Client: My starting design is a nanobody against a PRC-barrel domain-containing protein from unclassified Candidatus Altiarchaeales.

The target sequence, possibly a single domain of that protein, is: MKATKIIGLNVVDKAGIKVGKISNVELRVPREGNAGMPLASSDINVLSFECSEGLLKKKFKIKPEQIFSVGEYVLLNVKKNEISSE

The nanobody sequence is: QVQLVESGGGLVQAGGSLKVSCAASGRTSSIAFMAWFRQAPGKEREFVSGIDRRRKELYADSVKGRFTISRDNTKNTVSLQMDSLKPEDTAVYYCAAFEPPNPDDDDDDDDIYWGQGTQVTVSS

Predicted starting complex, target first:
């Protein structure tokens, strides 16, 4: 799935409560590979997904392990109040 | 606007089977994902199973292998076949319908429609 397809997806918690929409993705990208080699795919990781309720509203950091499924919606395996905000 | 009506709930003995159905009406062309949630007395509502327009199925771990979801896109009906029922499956089962994201408006509140629920009671 392209990152531009994930951005804008609606997010719902495990109880079906809307959390917001995916607004950004935070990555870990090392500056160089191991022992002078090019970066491997496994060196690049998703740290979190930023989820926004809207303009000037709360933002949430969703960890990849909190995602149950990604499709036309992002379904979480945790409740909204268990998600880190800010 | 979408209206959802659940049916097929009832009382069943442990180990038995029950099928619940949900019919969507109104502006149903925008429904992307349909799902079942349930709420037992004194507990928070939880996801049970869902199905998208391509009939990709999702199941909560607690129901995998026992429940089967199906969808008729022509009738906008979703059904949940529940087999090997246990007393802990006793709950009000809610149908939910999810619209795709709309980039053209500020749609903060109206992406998810809920039915009124149907009671499923599993006696030991």
């Amino acid at each position: 799935m392209k990152a531009t397809k994930i951005i804008g997806l609606n997010v719902v918690d495990k109880a079906g409560i809307k959390v917001g929409k995916i607004s950004n993705v935070e990555l870990r990208v090392p500056r160089e590979g191991n022992a002078g080699m090019p970066l491997a795919s496994s060196d690049i990781n998703v740290l979190s997904f930023e989820c926004s309720e809207g303009l000037l509203k709360k933002k949430f950091k969703i960890k990849p392990e909190q995602i149950f499924s990604v499709g036309e919606y992002v379904l979480l395996n945790v409740k909204k109040n268990e998600i880190s905000s800010e | 606007q979408v209206q959802l009506v659940e049916s097929g709930g009832g009382l069943v003995q442990a180990g038995g089977s029950l099928k619940v159905s949900c019919a969507a009406s109104g502006r149903t062309s925008s429904i992307a994902f349909m799902a079942w949630f349930r709420q037992a007395p004194g507990k928070e509502r939880e996801f049970v199973s869902g199905i998208d327009r391509r009939r990709k199925e999702l199941y909560a771990d607690s129901v995998k292998g026992r429940f089967t979801i199906s969808r008729d896109n022509t009738k906008n009906t979703v059904s949940l076949q529940m087999d090997s029922l246990k007393p802990e499956d006793t709950a009000v089962y809610y149908c939910a319908a999810f619209e795709p994201p709309n980039p053209d408006d500020d749609d903060d509140d109206d992406d998810i429609y809920w039915g009124q629920g149907t009671q499923v009671t599993v006696s030991s």

How does it sit?

Consultant: All the structures and outcomes here are computed, and none has been checked by experiment. Numbering runs sequentially along each chain, without an antibody scheme.

The nanobody uses both framework and loops. Framework residues Phe37 and Trp114 lie against the target's loop around Gly16, Phe47 rests on target Phe68 and Leu75, and Glu44 forms a salt bridge with target Lys79. In CDR2, Arg53 pairs with target Glu72. In CDR3, Phe98 contacts target Val12 and Tyr73, while an aspartate-rich stretch faces target Lys18 and Lys21.

Client: The first trial is Tyr59→Leu in the binder's CDR2. What happens?

Consultant: Predicted binding is essentially unchanged, so the starting design remains the incumbent, the best so far. Either side chain only grazes target Phe68, suggesting that the ring contributes little. A new backbone hydrogen bond between binder Asp108 and target Lys18 brings no evident benefit.

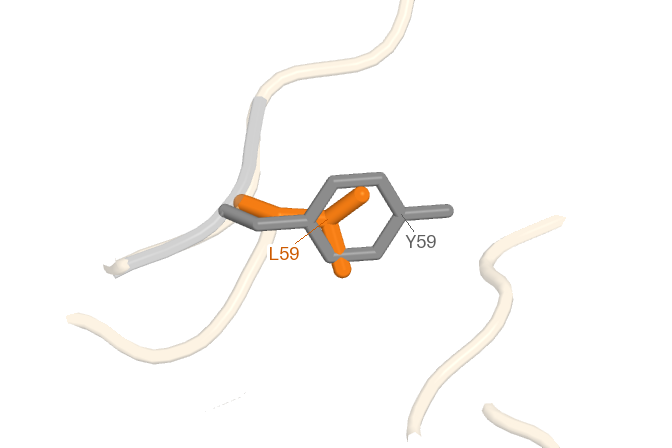
Tyr59→Leu is shown with the old side chain gray and the new one orange; target residues, blue in the close-ups, are too distant to appear here. These views use one predicted model apiece and draw its polar contacts as dashes; some don't hold up in repeat predictions, and the text doesn't count them.

Client: What about Asp111→Arg with Ile112→Leu, both in CDR3?

Consultant: That pair is expected to hurt badly. Asp111 forms a salt bridge with target Lys18 and hydrogen bonds with target Asn10 and Tyr73. Arginine loses these and puts a positive charge near the lysine, a plausible cause. Leu112 leans on Lys18 more than isoleucine does, but its share of the outcome is unknown.

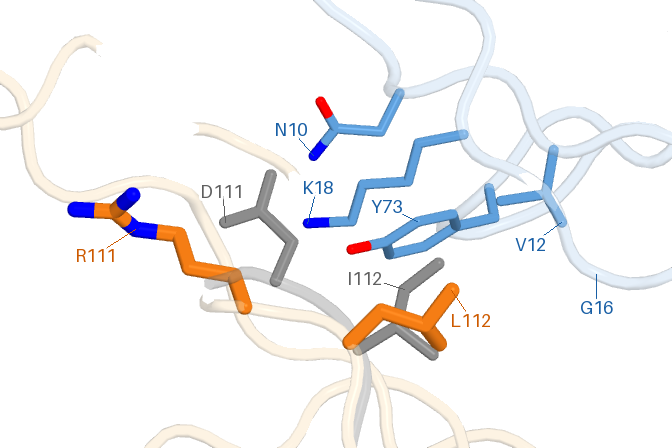
Asp111→Arg and Ile112→Leu appear with target Asn10, Val12, Gly16, Lys18 and Tyr73.

Client: And Leu58→Glu in CDR2 with Asp111→Tyr?

Consultant: This is a poorer predicted binder. Tyr111 lies against target Asn10, Lys18 and Tyr73 but loses aspartate's salt bridge and hydrogen bonds. Glu58 keeps leucine's contact with target Ser69, while binder Asp52 now sits near the like-charged target Glu72. Both the lost pairing and that repulsion could matter.

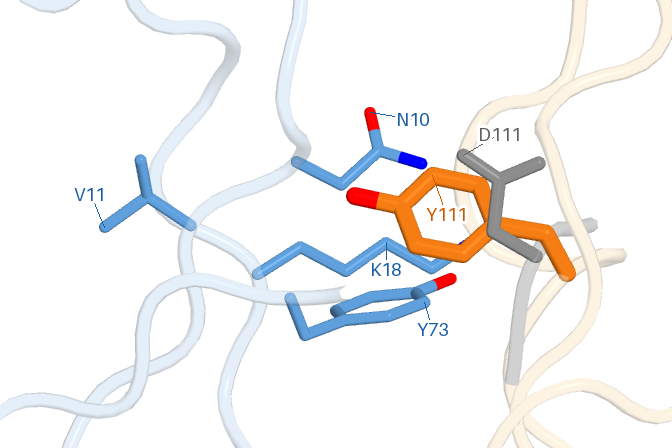
Asp111→Tyr is shown beside target Asn10, Val11, Lys18 and Tyr73.

Client: How does Tyr59→Asn fare on its own?

Consultant: The calculation finds no real difference. Small, polar asparagine brushes target Phe68 just as tyrosine does. This position seems too peripheral for its chemistry to count for much.

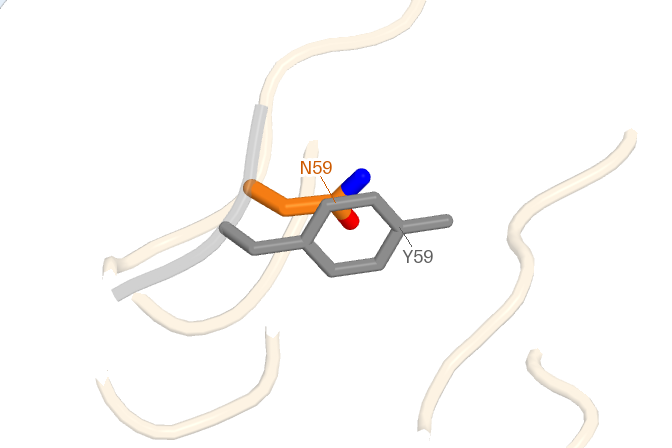
Tyr59→Asn is shown with no target residue near enough to draw.

Client: Suppose CDR3 takes Phe98→Leu and Asn102→Asp.

Consultant: The combination is disfavored by the calculation. Phenylalanine spans target Val12 and Tyr73, whereas leucine reaches only Tyr73, and binder Asp111 loses its backbone hydrogen bond to that tyrosine. Residue 102 only skims target Lys21 either way. Reduced hydrophobic contact is the likelier cause, though this pair cannot establish it.

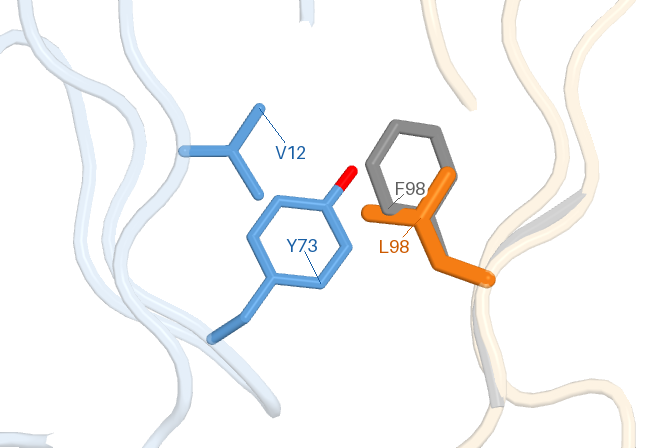
Phe98→Leu appears with target Val12 and Tyr73.

Client: What do Asp107→Tyr and Asp108→Asn do in the acidic stretch?

Consultant: They leave predicted binding about level. Asp107's salt bridge to target Lys21 and backbone hydrogen bond to target Lys18 give way to tyrosine lying against target Lys21, Glu53 and Gly54. Residue 108 stays at the fringe of Lys18. The new contacts may compensate, or the old ones may be worth little.

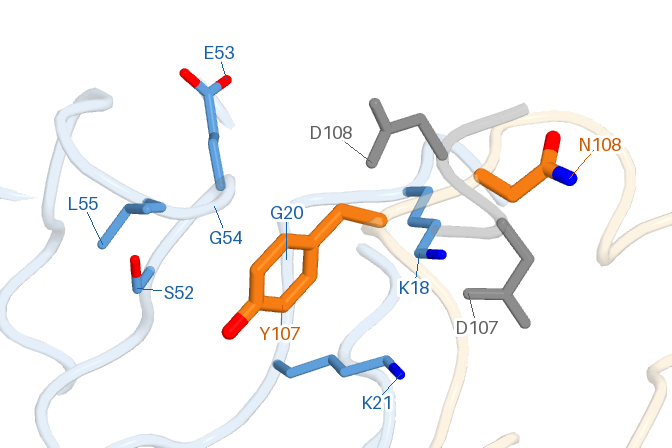
Asp107→Tyr and Asp108→Asn, with the old binder overlaid on the new pose, appear near target Lys18, Lys21, Glu53 and Gly54.

Client: Next is Phe98→Ser with Asp108→Arg.

Consultant: This is a far poorer predicted binder. The model cannot place it reliably, so its contacts are unknown. Serine removes the ring that meets target Val12 and Tyr73, and arginine adds positive charge where aspartate lies near target Lys18. Either could be damaging.

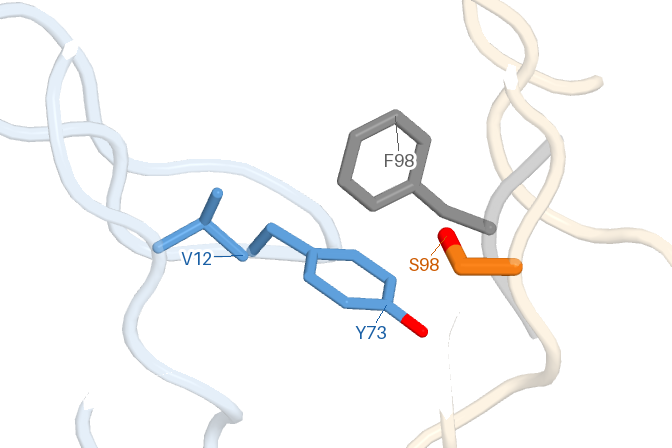
Phe98→Ser is shown with target Val12 and Tyr73.

Client: And Phe98→His with Ile112→Leu?

Consultant: The calculation strongly disfavors them, and again no dependable binding arrangement emerges. Histidine keeps a ring, but a smaller, more polar one that may suit target Val12 and Tyr73 poorly. Leucine also reshapes a side chain bordering those same residues, so I cannot blame histidine alone.

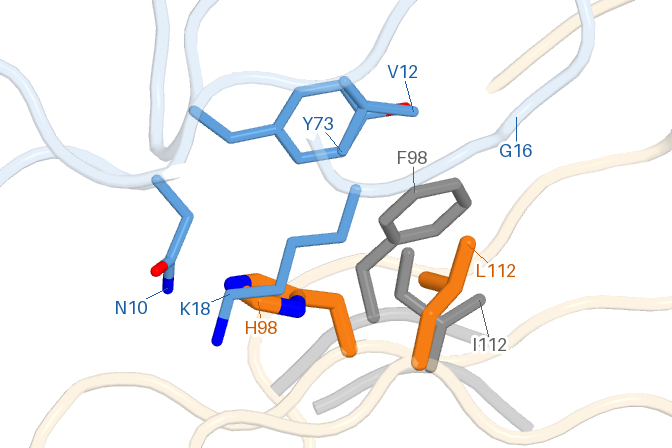
Phe98→His and Ile112→Leu appear with target Asn10, Val12, Gly16, Lys18 and Tyr73.

Client: What comes of Asp107→Asn with Asp108→Glu?

Consultant: They are expected neither to help nor to hurt. Neither new residue holds a lasting contact with the target, so Asp107's links to target Lys18 and Lys21 disappear without obvious replacement. That suggests they are dispensable, as exposed polar contacts competing with water often are.

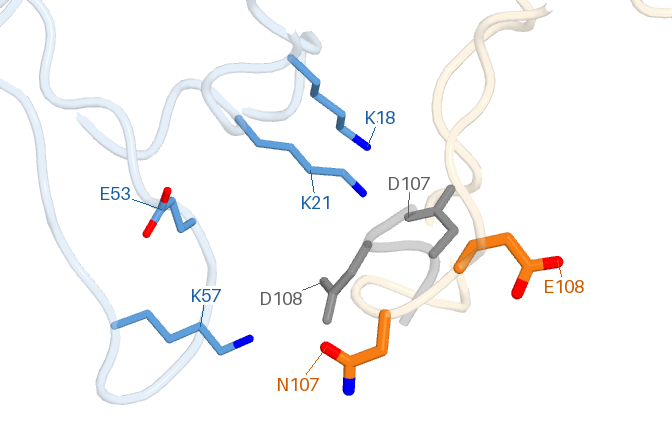
Asp107→Asn and Asp108→Glu are shown near target Lys18, Lys21, Glu53 and Lys57.

Client: Back in CDR2, what about Leu58→Ile with Tyr59→Ala?

Consultant: The predicted result is a tie with the incumbent. Isoleucine, similar to leucine in size and hydrophobicity, preserves the contact with target Ser69. Alanine stays at the edge of target Phe68, further evidence that position 59 needs no large side chain.

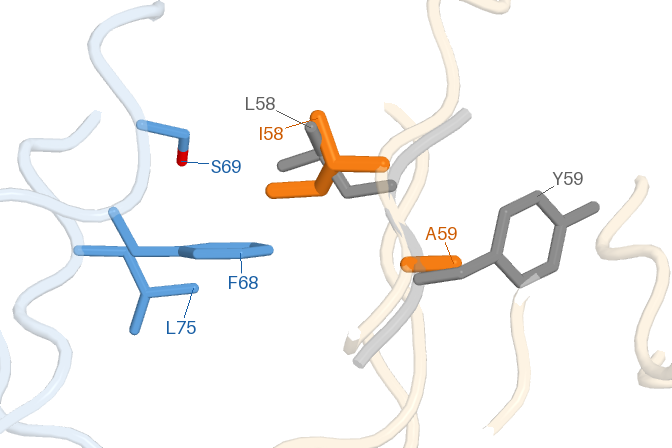
Leu58→Ile and Tyr59→Ala appear with target Phe68, Ser69 and Leu75.

Client: What does Phe98→Leu do by itself?

Consultant: It is expected to hurt, so the starting design is still the incumbent. Leucine again keeps target Tyr73 and loses target Val12. Binder Ile112 settles against Val12, but apparently cannot compensate. This isolates the replacement as harmful and suggests that hydrophobicity is insufficient without phenylalanine's reach or flat shape.

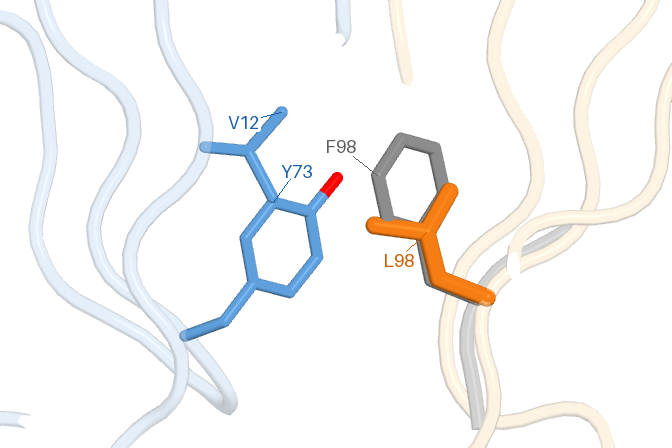
Phe98→Leu, made alone, is shown beside target Val12 and Tyr73.

Client: And Ala32→Lys in CDR1?

Consultant: It makes a poorer predicted binder. Lysine touches target Glu72, as alanine does, but forms no salt bridge. Meanwhile, binder Arg53 loses its own bridge to Glu72, and binder Asp111 its backbone hydrogen bond to target Tyr73. The longer side chain probably disturbs a site that arginine already serves.

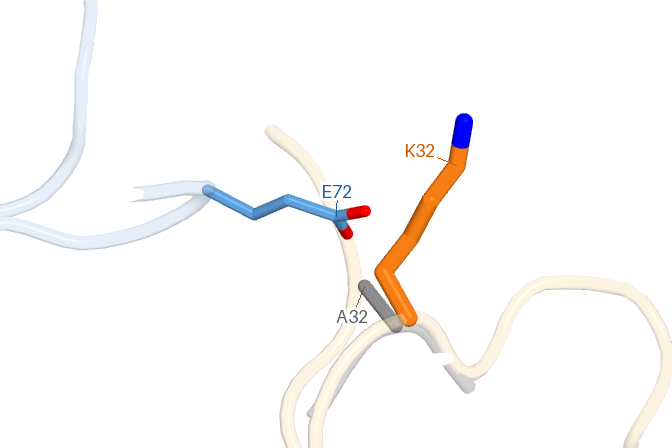
Ala32→Lys appears with target Glu72.

Client: How about Pro100→Lys in CDR3?

Consultant: This replacement is favored by the calculation, and the design becomes the incumbent. The contacts do not explain why: neither residue steadily touches the target, and binder Asp111 actually loses its hydrogen bonds to target Asn10 and Tyr73. Removing proline may let the loop settle differently, but that is conjecture.

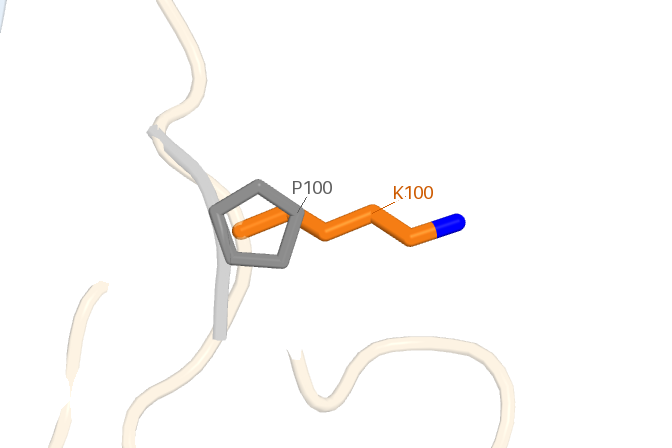
Pro100→Lys is shown with no target residue within drawing range.

Client: With Lys100 carried forward, what do Asp106→Pro and Asp109→Glu do?

Consultant: Predicted binding hardly moves, and the incumbent stays. Residue 106 remains clear of the target, while the longer Glu109 just reaches target Lys18. Binder Asp110 gains a hydrogen bond to target Asn10, with no apparent payoff.

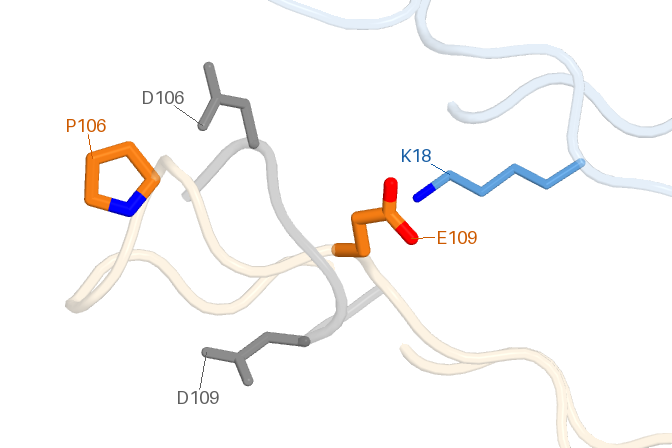
Asp106→Pro and Asp109→Glu, with the old binder overlaid on the new pose, appear near target Lys18.

Client: What about Ser29→Asp in CDR1 with Asp110→Pro in CDR3?

Consultant: Together they are expected to help, and both join the incumbent. Where Asp110 has no stable contact, proline nestles against target Asn10 and Tyr73 and makes a backbone hydrogen bond to target Lys18. Binder Asp109 gains a salt bridge to Lys18, and binder Asp108 a backbone hydrogen bond to target Lys21. In CDR1, Phe33 meets target Leu75 as Ala32 eases away from target Glu72.

Proline may brace the acidic stretch in a useful shape. Residue 29 stays off the target, but an indirect contribution remains possible.

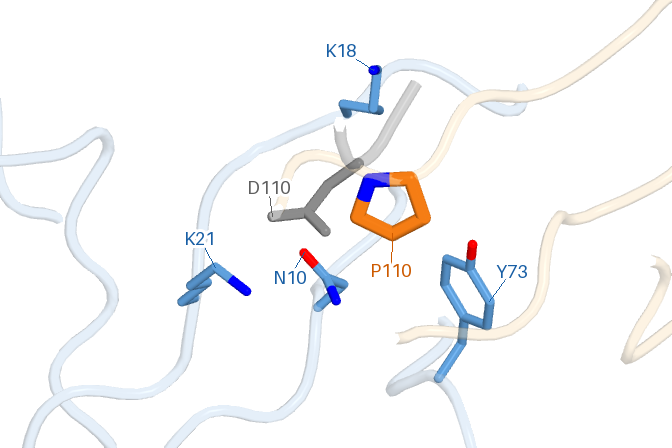
Asp110→Pro is shown with target Asn10, Lys18, Lys21 and Tyr73.

Client: On that design, how do Tyr59→Leu and Phe98→Trp fare?

Consultant: They are heavily disfavored by the calculation. Tryptophan retains target Val12 and Tyr73, and binder Asp106 gains a backbone hydrogen bond to target Lys21. However, binder Phe33 loses target Leu75, binder Ile112 loses Val12, and binder Asp111 loses its salt bridge to target Lys18. Leu59 still only grazes target Phe68 and is neutral alone on the starting design, so I suspect the bulkier ring displaces its neighbors.

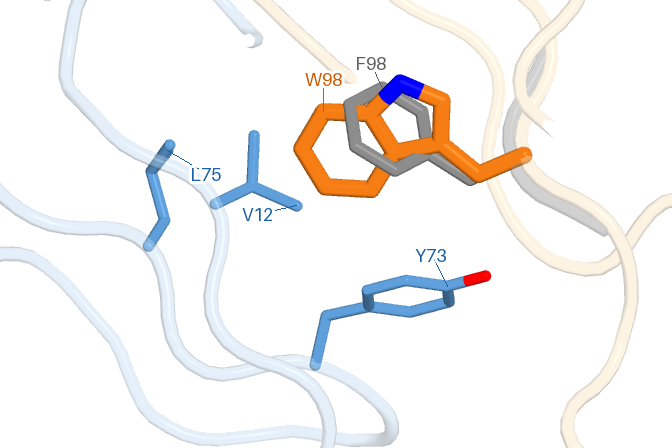
Phe98→Trp appears with target Val12, Tyr73 and Leu75.

Client: And Phe33→Leu in CDR1 with Arg54→Phe in CDR2?

Consultant: That gives a better predicted binder, which becomes the incumbent. Arg54 has no steady partner, but phenylalanine rests against target Glu72, and binder Arg53 now lies closely against that glutamate too. Leu33 keeps only a faint contact with target Leu75. A snugger fit around Glu72 may outweigh that loss, though neither replacement is isolated.

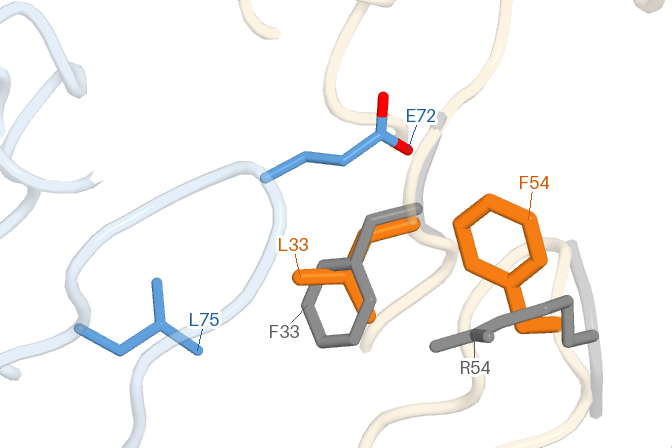
Phe33→Leu and Arg54→Phe are shown with target Glu72 and Leu75.

Client: What happens with Ala32→Arg and Phe98→Ile?

Consultant: The pair is expected to hurt, so the incumbent stands. Unlike alanine, Arg32 forms a salt bridge with target Glu72, but binder Arg53 loses its close fit there. Ile98 keeps target Val12 and loses target Tyr73, as does binder Glu99's backbone hydrogen bond. Binder Leu33 and Leu58 now touch Tyr73, apparently without making up the difference. Both crowding and the missing ring could contribute.

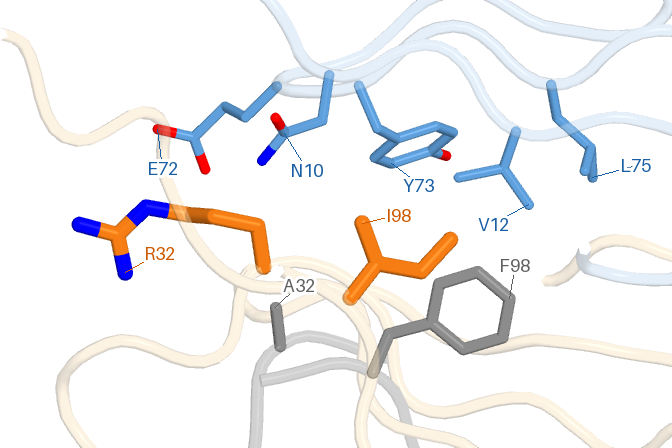
Phe98→Ile and Ala32→Arg appear with target Asn10, Val12, Glu72, Tyr73 and Leu75.

Client: Which design is best overall?

Consultant: The one carrying Ser29→Asp, Phe33→Leu, Arg54→Phe, Pro100→Lys and Asp110→Pro. It is a far better predicted binder than the start, with a confidently modelled interface.

Its sequence is: QVQLVESGGGLVQAGGSLKVSCAASGRTDSIALMAWFRQAPGKEREFVSGIDRFRKELYADSVKGRFTISRDNTKNTVSLQMDSLKPEDTAVYYCAAFEKPNPDDDDDDPDIYWGQGTQVTVSS

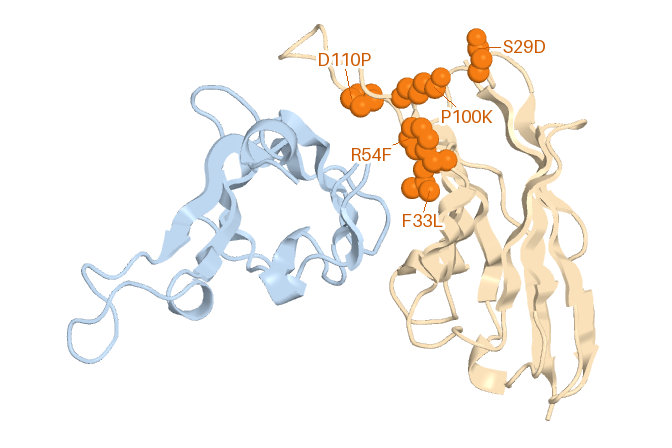
The final complex shows the target in pale blue, the binder in pale orange and the side chains changed from the start as orange spheres.

Client: So what does this target want from a binder?

Consultant: The predictions favor phenylalanine at binder position 98, spanning target Val12 and Tyr73. Every design with a smaller or larger residue there fares worse, although only leucine is isolated.

Around target Lys18, they favor acidic side chains at binder positions 109 and 111, with Pro110 against target Asn10 and Tyr73. At target Glu72, they favor binder Arg53 for charge pairing and Phe54 for close contact. Lysine at binder position 100 is preferred to proline for unclear reasons, while positions 59 and 106 to 108 tolerate change.

The binder's framework supplies the rest: Phe37 and Trp114 against target Gly16, Phe47 against target Phe68, Glu44 paired with target Lys79, and hydrogen bonds to the backbone of target Lys14 and Ala15. These are never varied, so their importance is inferred from the structure.

The predictions argue against long basic side chains at binder position 32, giving up the negative charge at 111, and any of the tried substitutes for Phe98.